# Mutating a minibinder against a PemK/MazF family toxin

The target was a type II toxin-antitoxin system PemK/MazF family toxin from Methanogenium.

Target sequence: MKGCRPGDVILAPFSLGNSTYPRPLVILSVTGEGTLLVCPFTSKRPIDKPAIACAIHDFHAGGLDLFEDSYILIHEQRTITERSVRHKKGTLEPDYFRTLLESAHSLW

Starting binder sequence: SMTPEEREKRIKKLKQILPQASRFQQAAQQFIDILEAMPGSASTKPELKEAKSLLKSAKVKYVEYEQELKALQ

The two are predicted to dock like this:
Amino acid sequence: MKGCRPGDVILAPFSLGNSTYPRPLVILSVTGEGTLLVCPFTSKRPIDKPAIACAIHDFHAGGLDLFEDSYILIHEQRTITERSVRHKKGTLEPDYFRTLLESAHSLW
Amino acid sequence: SMTPEEREKRIKKLKQILPQASRFQQAAQQFIDILEAMPGSASTKPELKEAKSLLKSAKVKYVEYEQELKALQ
Repeated sequence: MKGCRPGDVILAPFSLGNSTYPRPLVILSVTGEGTLLVCPFTSKRPIDKPAIACAIHDFHAGGLDLFEDSYILIHEQRTITERSVRHKKGTLEPDYFRTLLESAHSLW
Repeated sequence: SMTPEEREKRIKKLKQILPQASRFQQAAQQFIDILEAMPGSASTKPELKEAKSLLKSAKVKYVEYEQELKALQ
């Protein structure tokens, strides 16, 4: 799929807990050979885990259909295939994406 | 002083951290590339400087973790 870039938010199957189902994912990087490093949105702020609030104003474009999924689980990073992407939901503002990367750096 | 159990736990943690740090460096570099490809606007200069500082910090930490792992092994 053309156009997958860091900061894009996509819909794709993602395994969280004991279930796998399509959910919004932010692309952290394009890792090569048709793969993407991603982390998921969730609707509920987890207890004692890092979760980054994301609102409609943090999107540069799109994001209007994410009203139930308002937190990014920055510690749940996975590699997925680009072929598993269902569609693009939007793109995050660059300054917000930088803060997201800063949060990812603070985990290690 | 560090017990053998604490040492082994730290080795395991460092072996988990190093790949994570490497993936982060790739993400930060790609963000820098995006910012550099934007039209030459003064509004991206502070963001670009901060992104480069973030990448530099990540590279320093990677070397520190790699050296710590070597010292524990």

All structures and outcomes described here came from computation, and none was measured in the lab.

## 1. I17Y

The first candidate, I17Y, was a far poorer predicted binder than the starting design. I17, in the binder's first helix, had rested against the target's W108. With tyrosine there, the binder could not be placed reliably, leaving no contacts to explain the drop. The start remained the baseline.

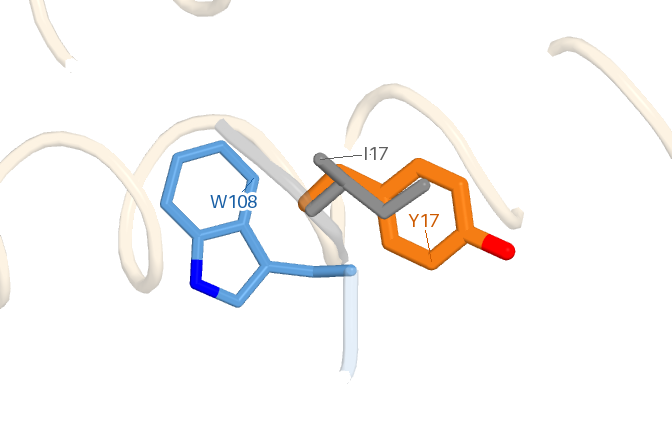
I17Y beside target W108, with the old side chain in gray, the new one in orange and the target in blue. Throughout, dashed lines are the polar contacts of just the one model drawn; a bond that most other predictions lack is treated as absent in the text.

## 2. Q20M

Q20M ranked far higher and became the baseline. In the first helix, glutamine had touched only the target's W108, while methionine also reached the neighboring L107. A flexible, nonpolar side chain probably suited this leucine and tryptophan patch better than a polar amide did.

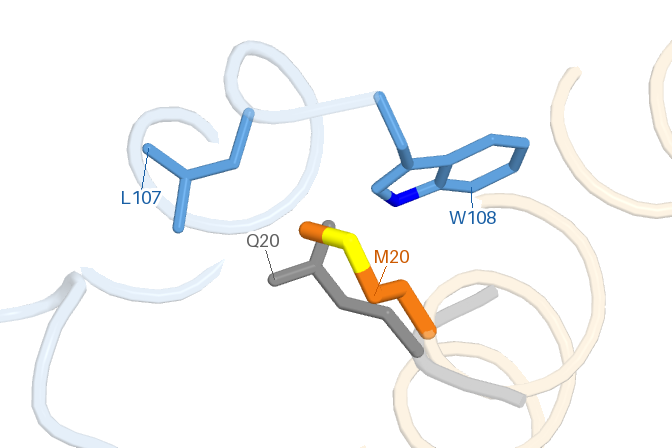
Q20M with target residues L107 and W108.

## 3. E47N

In the second helix, E47N gave a better predicted binder and was carried forward. The baseline's glutamate lay against the target's D95, putting negative charges close together. Asparagine kept that contact without the charge and hydrogen-bonded to target R98. Both changes may have helped.

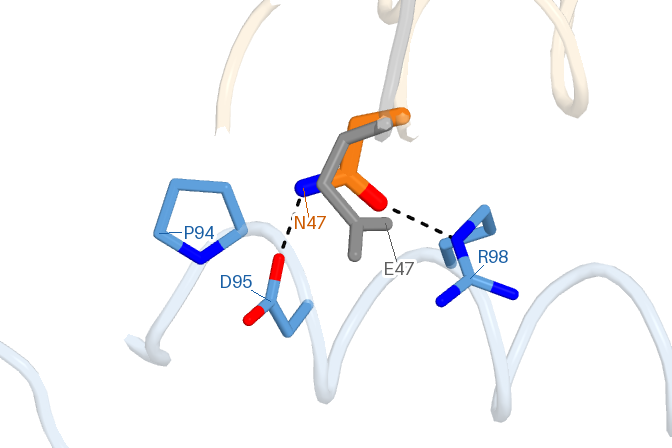
E47N near the target's P94, D95 and R98.

## 4. E50R

The charge reversal E50R ranked far lower and was dropped. E50, in the second helix, had formed a salt bridge with target R98 while sitting near target E102. Arginine bridged to E102 instead and brought positive charge close to R98. Elsewhere, binder M20, Q26 and A58 lost their contacts with target L107, T31 and W108, respectively, suggesting that the switch disturbed the wider fit.

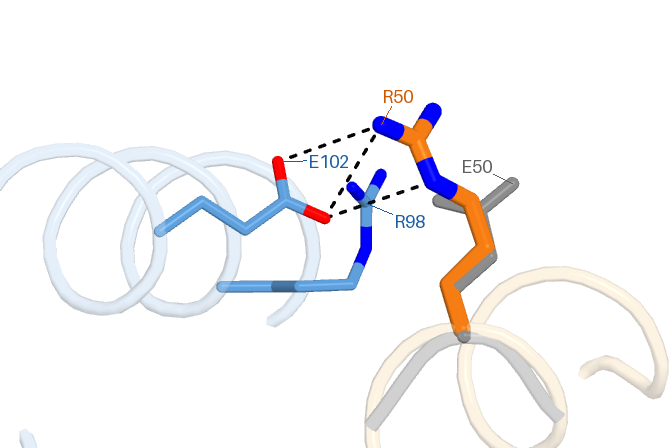
E50R with target R98 and E102.

## 5. Q26F

Q26F left the ranking about the same, so the baseline stood. Glutamine, in the first helix, had touched target T31, and phenylalanine added target S29. Binder N47 also gained contact with target R98 and a hydrogen bond to the backbone of P94. More contacts did not mean a better prediction.

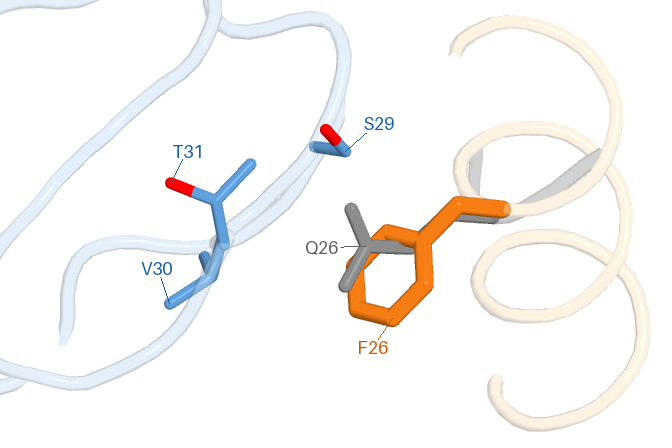
Q26F alongside target S29, V30 and T31.

## 6. E50D

With E50D, the candidate ranked about level with the baseline and was not kept. The shorter aspartate preserved both the contact and the salt bridge with target R98. Set beside E50R, this suggested that negative charge mattered more here than side-chain length.

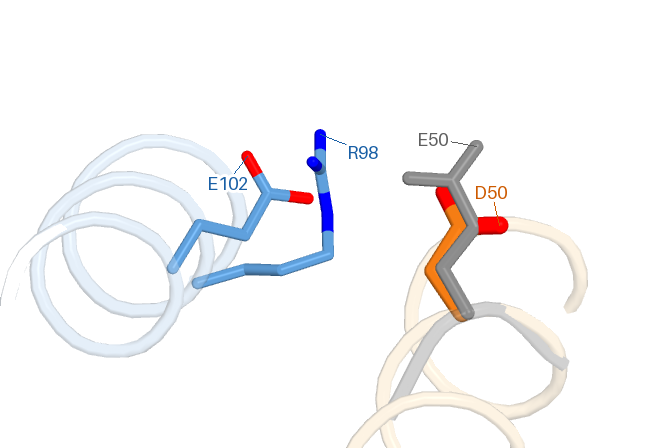
E50D with the target's R98 and E102.

## 7. Q26L

Q26L made no appreciable difference, and glutamine stayed. Like phenylalanine, leucine kept the contact with target T31 and extended to S29. These small, polar target residues may offer little reward for a hydrophobic partner.

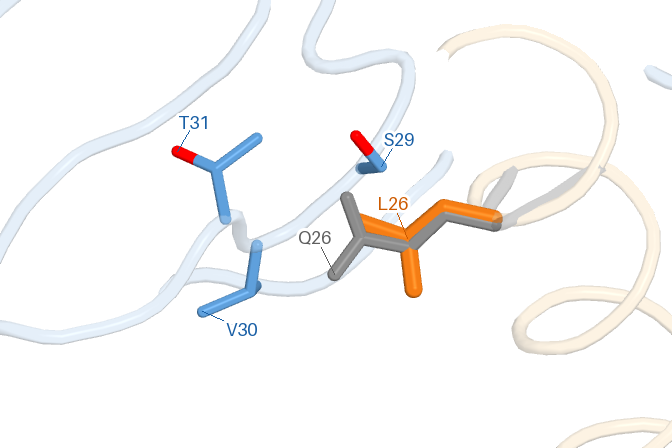
Q26L next to target S29, V30 and T31.

## 8. F31W

F31W produced a much poorer predicted binder and was set aside. F31, in the first helix, had nestled among the target's P94, F97, R98 and L101. Tryptophan lost the R98 contact, and binder N47 no longer leaned on target D95. The larger ring probably fitted this mostly nonpolar pocket less well.

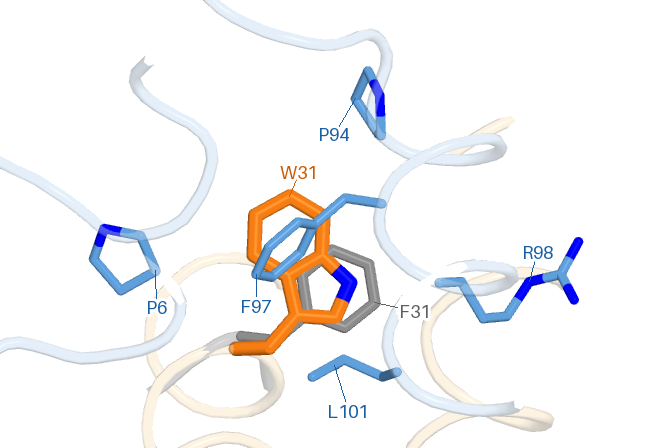
F31W among target P6, P94, F97, R98 and L101.

## 9. F24Y

The F24Y candidate ranked far lower, so phenylalanine was retained. From the first helix, F24 had contacted target L101, A104, H105 and W108, whereas the mutant had no dependable binding position. Tyrosine adds only a hydroxyl, but burying that group without a hydrogen-bond partner is costly, which may have been the problem.

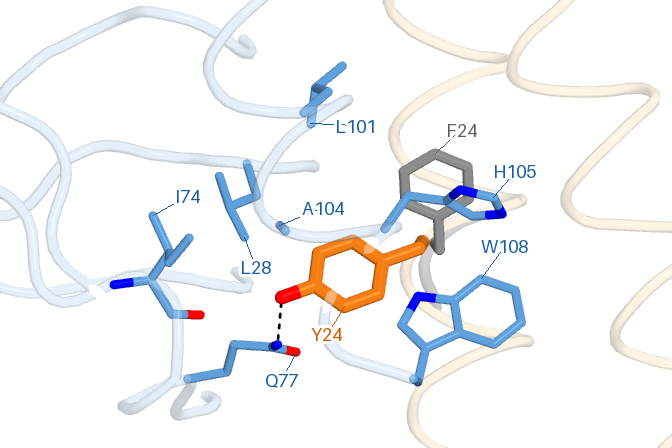
F24Y with target residues including L101, A104, H105 and W108.

## 10. A27L

A27L was a far poorer predicted binder, leaving the baseline unchanged. The first-helix alanine had sat against target L28, and with leucine the modelled complex became uncertain. There may have been room for little more than a methyl group.

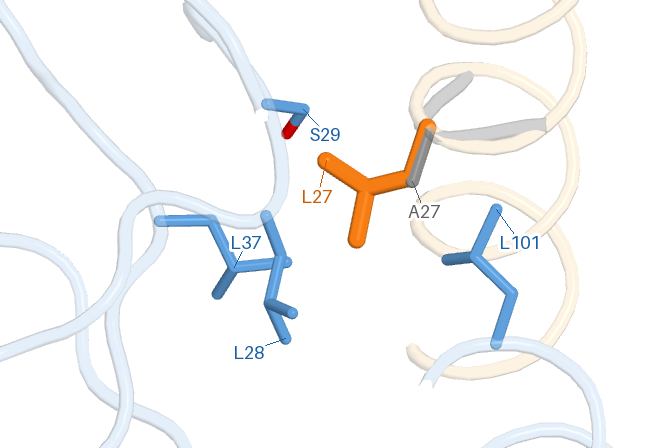
A27L overlaid on the earlier design's pose, near target L28, S29, L37 and L101.

## 11. S43H

The mutation S43H ranked about the same and was not adopted. Neither serine nor histidine made a consistent target contact from this second-helix position. Binder N47 gained contact with target R98, without evident benefit.

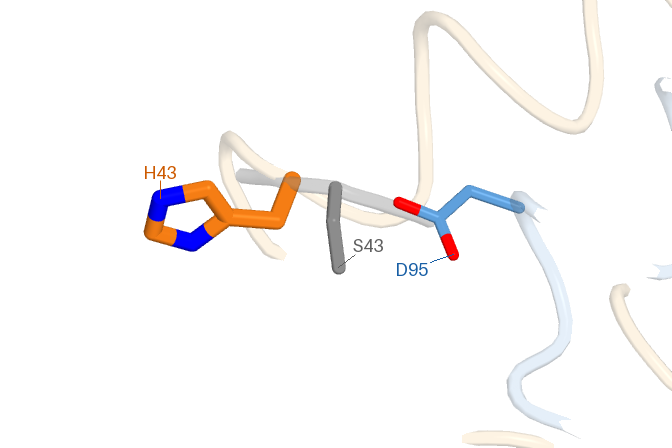
S43H shown with target D95.

## 12. A21F

A21F fell far lower in the ranking and was discarded. A21, in the first helix, had lain against target W108, but the phenylalanine version could not be positioned with confidence. As at position 27, a bulky replacement plausibly prevented a close approach.

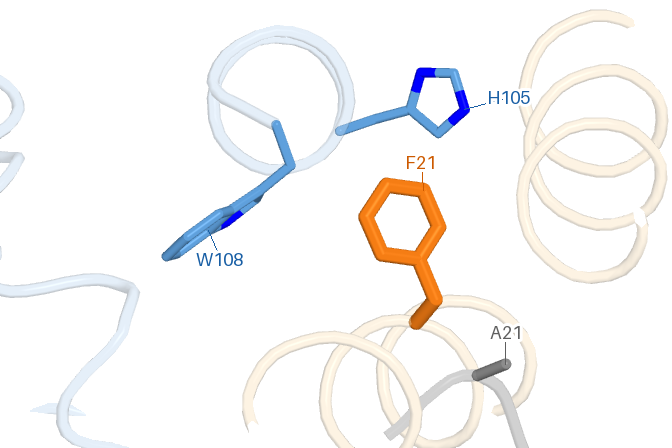
A21F beside target H105 and W108.

## 13. K61R

K61R was neither a better nor a poorer predicted binder, so lysine stayed. In the second helix, K61 already touched target H105 and W108 and hydrogen-bonded to the W108 backbone. Arginine kept these interactions and added hydrogen bonds to the backbone and side chain of H105. Such bonds compete with water, which may be why they brought no clear gain.

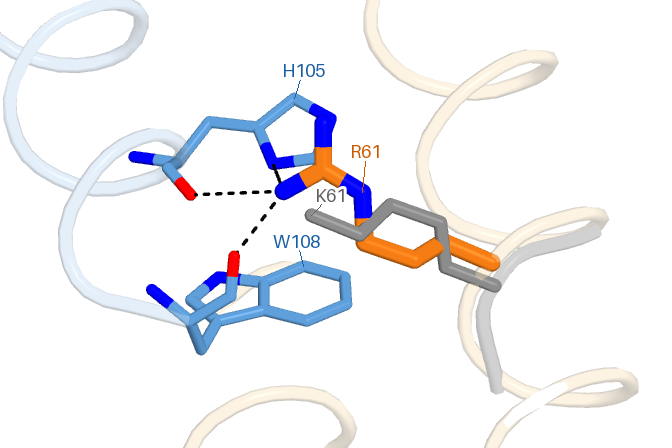
K61R with the target's H105 and W108.

## 14. I17Y

Made on the baseline carrying Q20M and E47N, I17Y ranked higher and was kept. Isoleucine and tyrosine both contacted target W108, so the contacts alone did not explain the gain, although an aromatic ring can pair well with tryptophan. The same mutation had ranked far lower in the starting design. Perhaps M20, a helical turn away, helped accommodate the ring, but its role was not separated from that of N47.

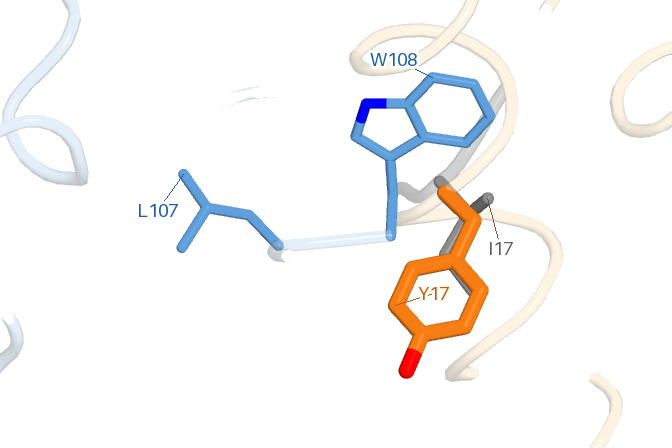
I17Y with target L107 and W108.

## 15. Q26P and P46K

Together, Q26P and P46K made a better predicted binder, and both entered the baseline. Position 26 gave up its contact with target T31, and the proline only grazed target S29. In the second helix, P46 had no regular partner, while K46 sat near the similarly charged target R98. Binder S43 gained a hydrogen bond to target D95.

The contacts at the mutated positions did not explain the improvement. Removing one proline and adding another might have adjusted the helices, but neither mutation was tested alone.

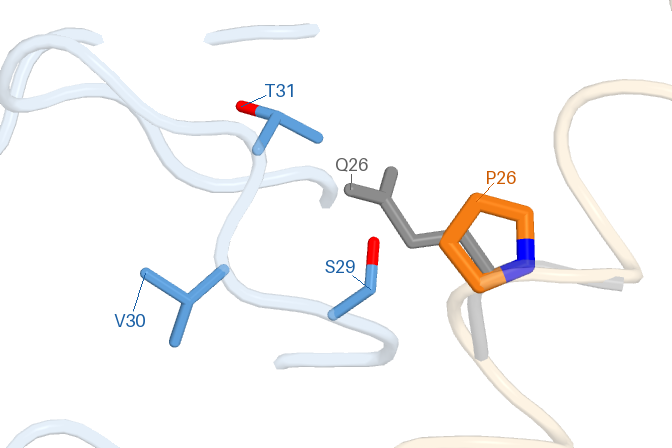
Q26P near target S29, V30 and T31.

## 16. Y17V and M20V

The pair Y17V and M20V ranked lower and was not carried forward. Both valines still touched target W108, but position 20 no longer reached target L107, and binder K61 lost contact with target H105. Valine's short reach and weak preference for helices could both have contributed, though the loss could not be assigned to either mutation.

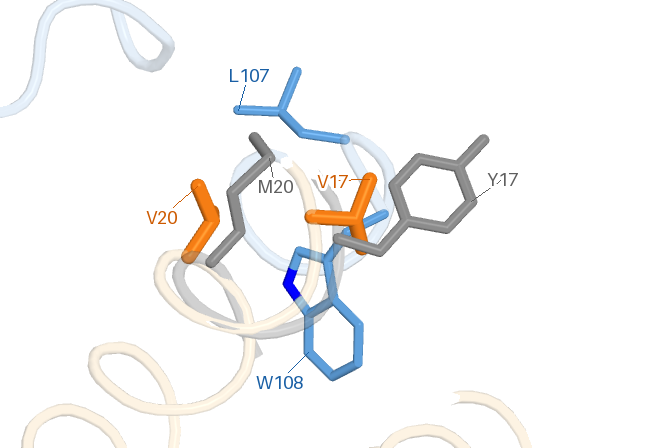
Y17V and M20V beside target L107 and W108.

## 17. F31V

F31V ranked far lower, and the baseline held. Phenylalanine had contacted target P94, F97, R98 and L101, while valine yielded no trustworthy arrangement of the complex. With tryptophan also faring badly, this pocket appeared to favor a side chain of phenylalanine's size and shape.

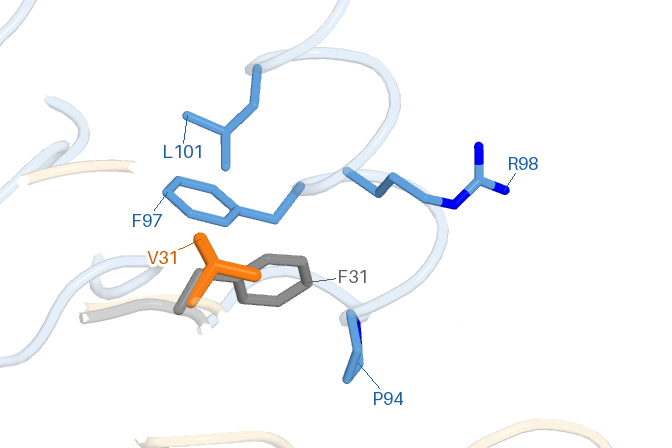
F31V overlaid on the earlier design's pose, with target P94, F97, R98 and L101.

## The final design

Candidate 15 was the best overall. Carrying I17Y, Q20M, Q26P, P46K and E47N, it ranked far higher than the start and had a confidently predicted interface.

Final binder sequence: SMTPEEREKRIKKLKQYLPMASRFQPAAQQFIDILEAMPGSASTKKNLKEAKSLLKSAKVKYVEYEQELKALQ

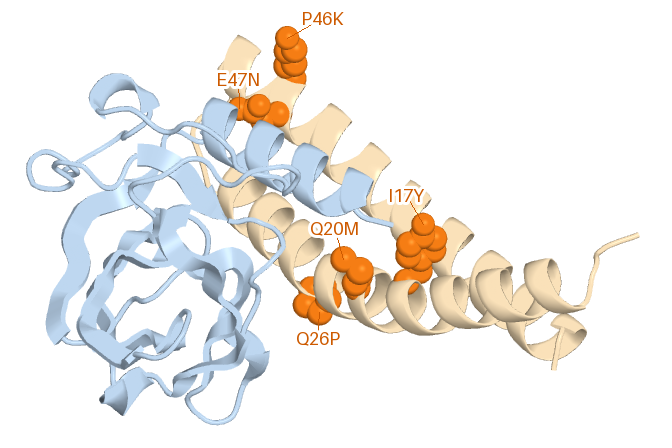
The whole final complex, with the target in pale blue, the binder in pale orange and side chains that differ from the start as orange spheres.

## What this target wants from a binder

The predictions favored a closely fitted, nonpolar face on the first helix. Binder F24 and F31 lay against the target surface around L101, while A21 and A27 met target W108 and L28. Near target L107 and W108, methionine was preferred at position 20, and tyrosine helped at 17 only once M20 and N47 were present. Binder Q30, L54 and Y65 also lined the interface, but were never varied.

On the second helix, the predictions favored neutral asparagine at 47, beside target D95, and an acidic side chain at 50, facing target R98. Lysine and arginine served about equally at 61. Positions 26 and 43 tolerated the changes tried, and the support for P26 and K46 applied only to the pair.

The changes to avoid, by these predictions, were bulk at 21 or 27, a hydroxyl on the ring at 24, a larger or smaller side chain at 31, positive charge at 50, and valines together at 17 and 20.